# A minibinder for a precorrin-6y methyltransferase

The target was the CbiE subunit of precorrin-6y C5,15-methyltransferase (decarboxylating) from an uncultured Porphyromonas species, possibly a single domain of it.

Target sequence: MPIRLLTLQALELPKRSVMWDVGFCTGSISIEAKLCFPNLDIVSFEIRQECERLMDINSHRFGAPGIETVMGDFTEIDISSFPAPDAVFIGGHGGKLREIIGKLVGVMRPGGTIVFNSVSDESRAMFEDAAREFSLNLHMERRIALDDYNPITIMKGDL

Starting binder, 65 residues: MTLEEAVREALRRYGAEDDPELFKLLLTLFQSMKDDEGPDVSPEDILMYFIQLFGDFFEVPSAQR

The two are predicted to dock like this:
């Protein structure tokens, strides 16, 4: 749970109007964001069809209606019809992290932020490389080591 | 521990050990998380990250019936 709370804090949600959750998995980030900030517009993307059911179950279970769920490959979806985000969490990328970030930079509001959690040096390097390519201001918000597990790095790229 | 054993541990923590559909679902999710992180991540690391990010949002209703 500490990682989810710190991730939400990194998104700076009190000052945001539109959050996108790319790779929402169980829906936990989207749902907790909506519970904490009911007026926040949330659009949540996921390629894994099994996750659509998880989002539906969890949003009803926790009472978080109004999250717009979009199934498909984020890199191929026409995202121009959704409200432009000022906060994005990337939860899963299928090896397409660079492409996802490039697409996000093309639509995000000025002053927005992208948050990514890394459990490995490889995924951290992928985010750092993309942030450099697209001229994001990179921050390592937190690095959390729980017992002997790999550190979890909460990273942030500001537009 | 194997990735399957990590999935079973997650299911045990959520009271859902007897749900084969949930096992298949979690295995798919853990595999995709591991693939995203690369070869230097163990199944134990994936389990810990999953619990920390998604823990309370994983499903108890199917475990009850």
């Amino acid at each position: 749970m500490p990682i989810r709370l710190l991730t939400l804090q990194a998104l700076e949600l009190p000052k945001r109007s539109v959050m996108w959750d790319v790779g929402f998995c169980t829906g936990s980030i989207s749902i907790e964001a909506k519970l904490c900030f009911p007026n926040l517009d949330i659009v949540s993307f996921e390629i894994r069809q099994e996750c659509e059911r998880l989002m539906d179950i969890n949003s009803h279970r926790f009472g978080a209606p109004g999250i717009e769920t979009v199934m498909g490959d984020f890199t191929e979806i026409d995202i121009s019809s959704f409200p432009a985000p000022d906060a994005v969490f990337i939860g899963g990328h299928g090896g397409k992290l660079r492409e996802i970030i490039g697409k996000l930079v093309g639509v995000m509001r000025p002053g927005g932020t992208i948050v990514f959690n890394s459990v490995s040096d490889e995924s951290r390097a992928m985010f750092e490389d993309a942030a450099r390519e697209f001229s994001l201001n990179l921050h390592m918000e937190r690095r959390i080591a729980l017992d002997d597990y790999n550190p979890i790095t909460i990273m942030k790229g500001d537009l | 521990m194997t990735l399957e054993e990590a999935v079973r541990e997650a299911l045990r923590r959520y009271g859902a050990e007897d749900d084969p559909e949930l096992f298949k679902l979690l295995l798919t999710l853990f595999q995709s998380m591991k693939d995203d992180e690369g070869p230097d991540v163990s199944p134990e690391d994936i389990l810990m990250y999953f619990i920390q990010l998604f823990g309370d949002f994983f499903e108890v209703p199917s475990a009850q019936r």

The starting design lay against the target with its second and third helices and the loop between them. Helix 2 ran from the target's C25 and R48 to its loops around H93 and S120. Helix 3 stretched from the target's Y149, past I3 and R4, to F62.

All structures here were predicted, and every effect on binding was judged from those models rather than measured. Each mutant was built on the best design so far and compared with it. Edited positions always belong to the binder.

## Along the two helices

We begin with E to N at position 44 and G to L at position 55, which decreased predicted affinity. N44 still touched the target's Y149, but L55 found no lasting partner. The binder's Y49 also lost its hold on target N117 and I152, which may explain the decline.

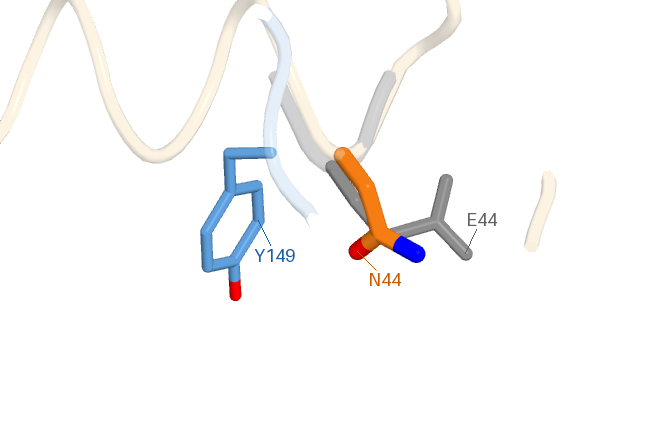
E to N at position 44 beside target Y149, with the old side chain gray, the new one orange and target residues blue. Throughout, dashed lines are the polar contacts of just the one model drawn; the text counts only contacts that most of the models share.

With M to K at position 48 and E to Q at position 59, predicted affinity was essentially unchanged. The lysine rested against target L146 and Y149 as methionine had, presumably using its long hydrocarbon stem. Q59 hydrogen-bonded to target R61, but neither edit was kept.

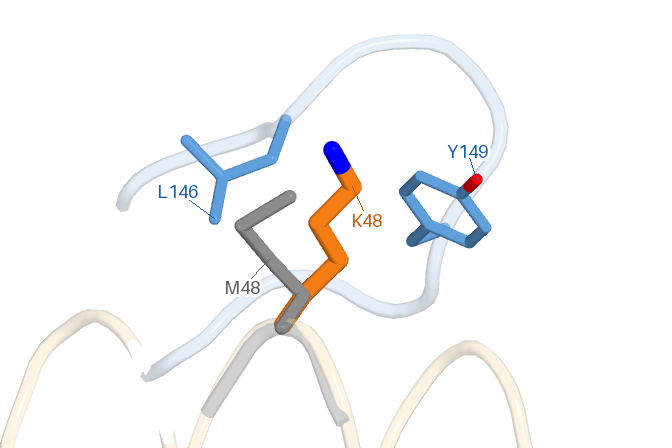
M to K at position 48, with target L146 and Y149.

The mutant with L to T at position 29 and D to N at position 36 was strongly disfavored by the calculation. The shorter T29 hydrogen-bonded to target R48 but no longer reached C25. N36 traded the aspartate's bonds to the target backbone at H93 and G94 for one at G95. Carboxylates are good partners for backbone NH groups, so this loop may prefer the charge.

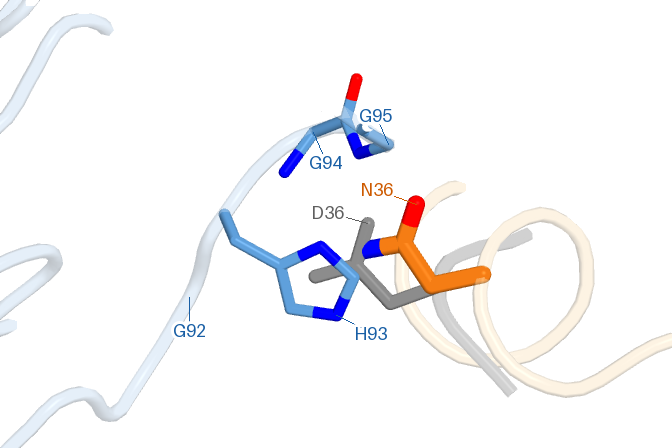
D to N at position 36, with the target loop from G92 to G95.

## The middle of helix 3 and the connecting loop

Y to R at position 49, together with L to Y at position 53, was expected to give a much weaker binder. R49 kept a hydrogen bond to target N117 but left I152, while Y53 reached T7 and lost F89. The new contacts may not have repaid burying a charge and a bulky ring close together.

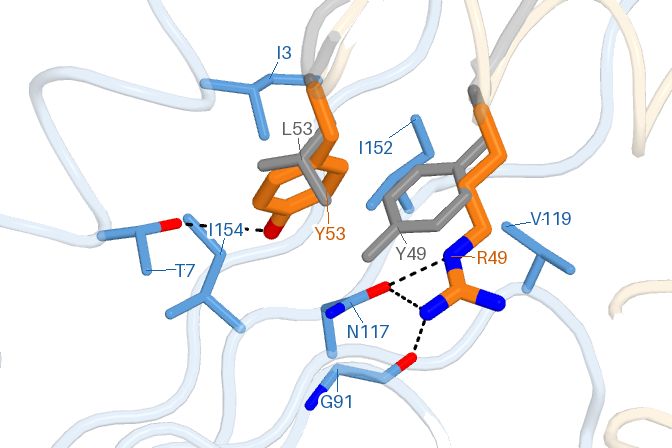
Y to R at position 49 and L to Y at position 53, with target I3, T7, N117, V119 and I152.

Next came L to Q at position 53 and R to L at position 65, and predicted affinity increased. Q53 gave up the leucine's nonpolar contacts with target I29 and F89 but added a hydrogen bond to the backbone of R4, suggesting that the site could accommodate an amide. L65 only grazed target I57. Both edits were carried forward.

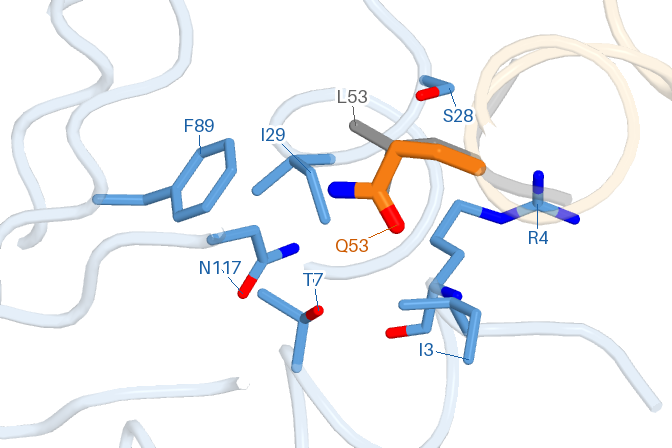
L to Q at position 53, with target R4, S28, I29 and F89.

After P to K at position 39 and E to W at position 44, predicted affinity fell sharply. P39 had brushed target E122, and E44 had lain against Y149. The mutant could not be placed reliably on the target, so no contacts explained the fall.

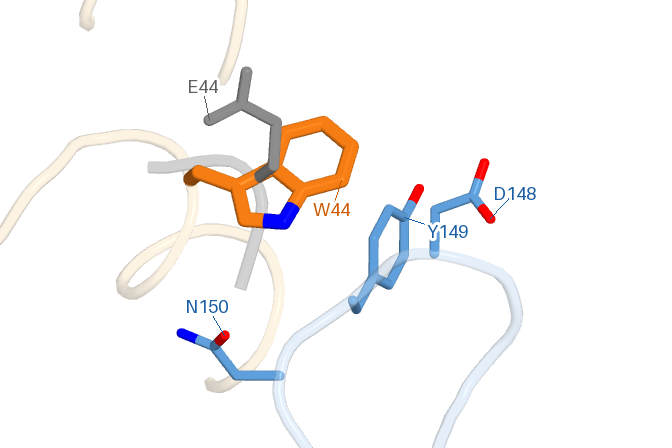
E to W at position 44, with target D148, Y149 and N150.

## Toward the binder's C-terminus

The calculation favored I to T at position 51 with F to H at position 54. Position 51 hardly met the target with either residue. H54 preserved the ring's contact with target C25 and T26 and added hydrogen bonds to T26 and S28, so a polar ring plausibly suited this hydroxyl-rich patch. This mutant became the best design so far.

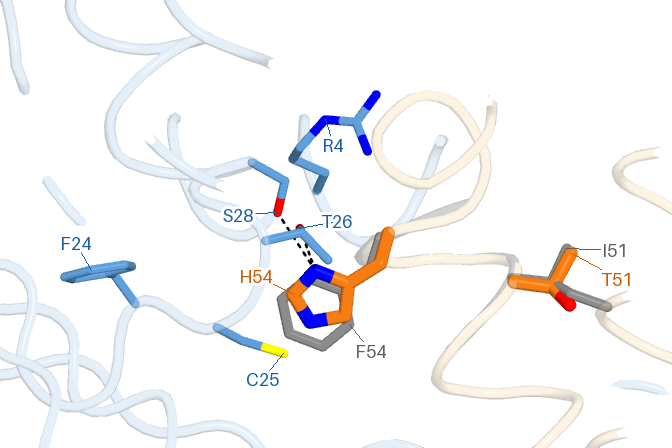
F to H at position 54 and I to T at position 51, with target C25, T26 and S28.

F to Y at position 57 and P to A at position 61 raised predicted affinity greatly. Y57 kept the phenylalanine's place among target R4, S28, I31, N58 and F62, and its hydroxyl bonded to E32. A61 settled against target L54 and I57, where proline had made no lasting contact. Since proline disrupts helices, removing it may have helped this end lie down. Both edits stayed.

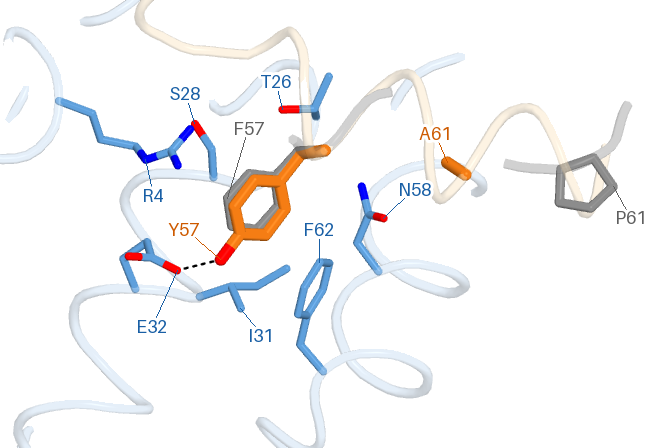
F to Y at position 57 and P to A at position 61, with target R4, S28, I31, E32, N58 and F62.

## Hydrogen bonds across the interface

A weaker binder was expected from S to E at position 32 and E to A at position 37. E32 formed a salt bridge with target R48, but alanine lost the glutamate's side-chain bonds to target V119, S120 and S123. That loss probably outweighed the new ion pair.

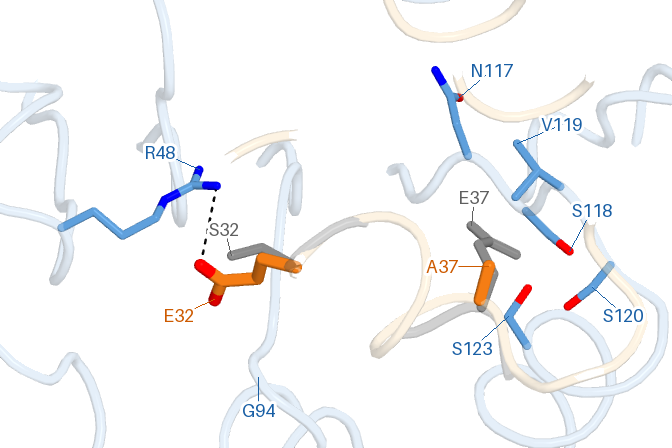
S to E at position 32 and E to A at position 37, with target R48, V119, S120 and S123.

D to G at position 40 and Y to F at position 57 left predicted affinity about level, and were not kept. G40 retained a backbone bond to target N150 and added one to E122. F57 lost the bond to target E32, so either that bond mattered little or the loop edit compensated.

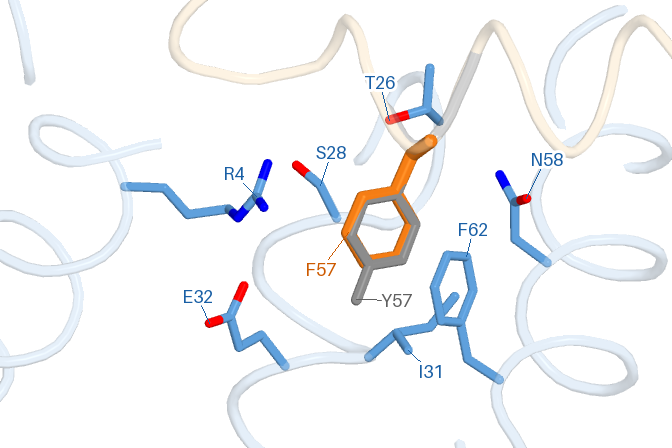
Y to F at position 57, with target R4, I31, E32 and F62.

Changing D to L at position 36 and Q to I at position 52 brought a large decrease in predicted affinity. Both new side chains touched the target, but neither could hydrogen-bond. Bonds to the target backbone vanished at H93 and G94 and at M1 and I3, and the binder's E37 lost some of its own. Leaving those backbone groups unpaired was the likely cost.

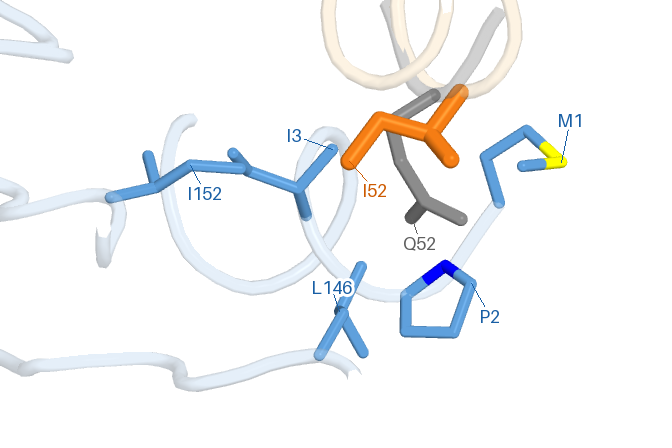
Q to I at position 52, with target M1, P2, I3 and L146.

E to R at position 37, paired with D to N at position 56, was disfavored. R37 bonded to the target backbone at G91 and N117 in place of the glutamate's serine-centered network. N56 reduced a salt bridge with target R4 to a hydrogen bond. As with alanine at 37, the lost network was a plausible cause.

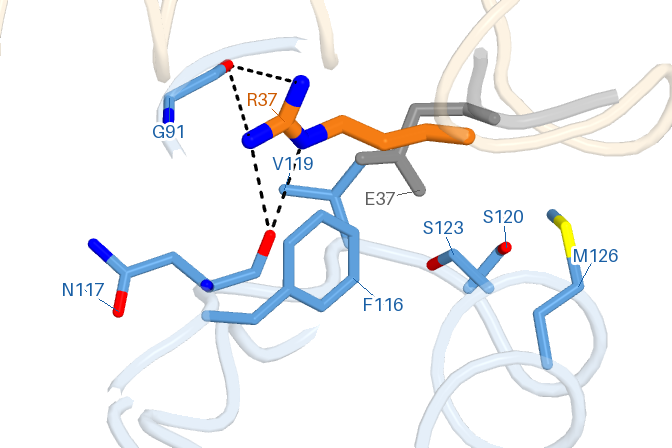
E to R at position 37, with target G91, N117, V119, S120 and S123.

## Around the rim

The calculation was indifferent to M to Y at position 48 with F to Y at position 58. Y48 held on to target L146 and I152 but left Y149, and Y58 touched T26 as before. Neither hydroxyl found a hydrogen bond, and the edits were set aside.

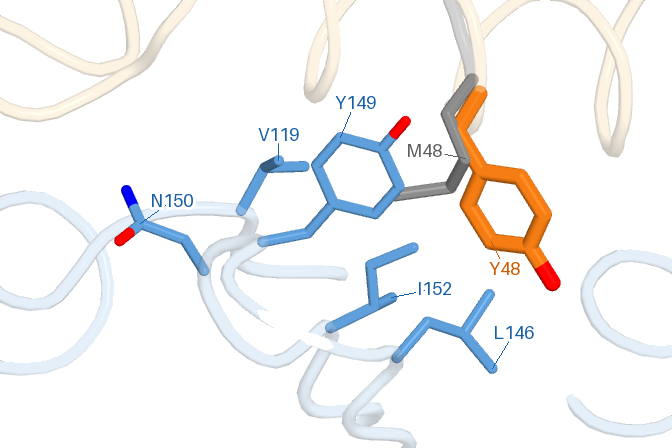
M to Y at position 48, with target L146, Y149 and I152.

P to L at position 39 and Y to F at position 57 gave no clear shift in predicted affinity and were also dropped. L39 made a backbone bond to target E122, while F57 again lost E32. This second tie hinted that the earlier large gain owed more to A61 than to the hydroxyl, although no mutant isolated either.

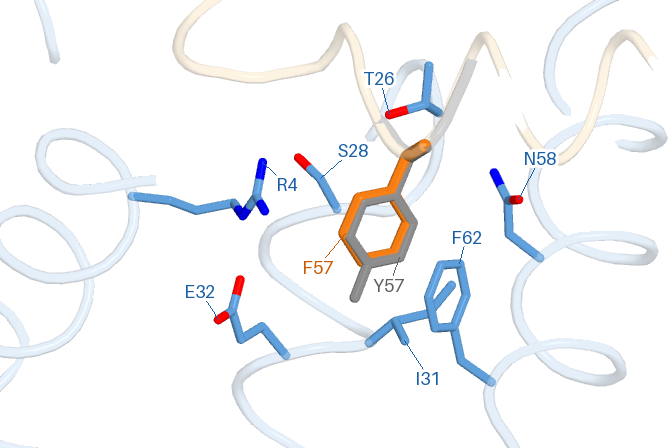
Y to F at position 57, with target S28, E32, N58 and F62.

With D to W at position 56 and Q to Y at position 64, the expected binding strength stayed about the same. W56 exchanged the salt bridge to target R4 for contact with F62, and Y64 added packing and a hydrogen bond at target R61. Gains and losses may have canceled, and the best design so far stood.

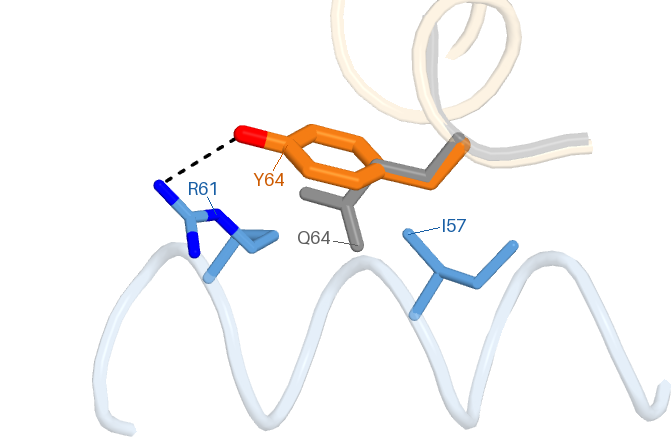
Q to Y at position 64, with target I57 and R61.

Predicted affinity decreased with L to K at position 29 and E to L at position 44. K29 still touched target C25 and R48, but brought a positive charge close to that arginine, probably causing repulsion. L44 stayed against target Y149.

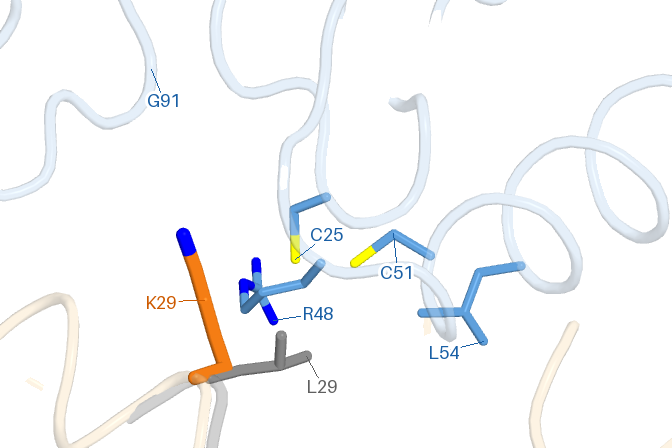
L to K at position 29, with target C25 and R48.

E to M at position 44 and F to L at position 50 were expected to weaken binding. M44 kept the contact with target Y149, while L50 lost the phenylalanine's light touch on C25 and T26. Farther off, the binder's A61 left target I57. These small changes did not clearly explain the result.

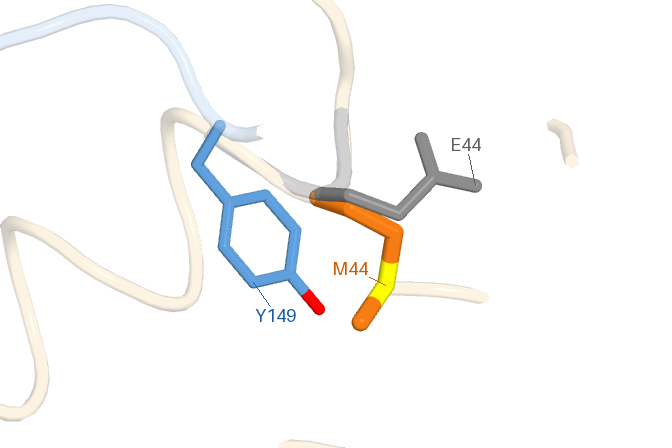
E to M at position 44, with target Y149.

## What this target wants

The best design overall carried T51, Q53, H54, Y57, A61 and L65. It had a confidently predicted interface and was expected to be a much stronger binder than the start.

Final binder: MTLEEAVREALRRYGAEDDPELFKLLLTLFQSMKDDEGPDVSPEDILMYFTQQHGDYFEVASAQL

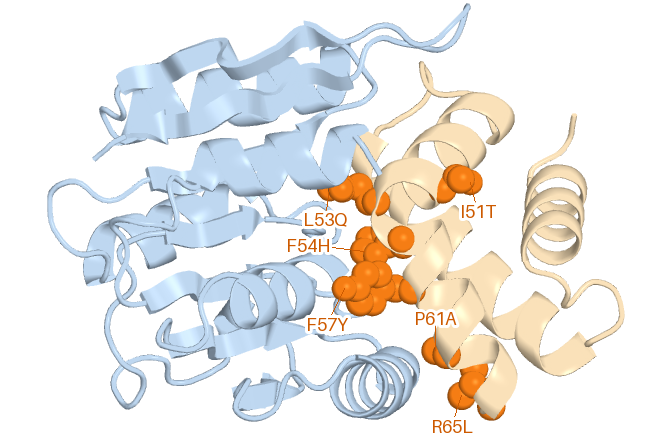
The final complex, with the target pale blue, the binder pale orange and side chains that differ from the start as orange spheres.

Because edits came in pairs, preferences at single positions remain inferences. On helix 2, the predictions favor acidic side chains at 36 and 37, facing the target's H93 and S120 loops, and leucine at 29 beside its C25 and R48.

On helix 3, they favor side chains that both pack and hydrogen-bond: Y49 at target N117, Q52 and Q53 along the target's N-terminal backbone, and H54 at its T26 and S28. They also favor an aromatic ring at 57, with or without a hydroxyl, and alanine over proline at 61. Binder positions 40, 48, 56, 58, 59 and 64 appeared more tolerant.

The predictions argue against removing the polar anchors at 36, 37 and 52, putting positive charge beside target R48, or combining arginine at 49 with tyrosine at 53. They also favor keeping the binder's E44, since every mutant that replaced it was disfavored, though its contacts did not show why.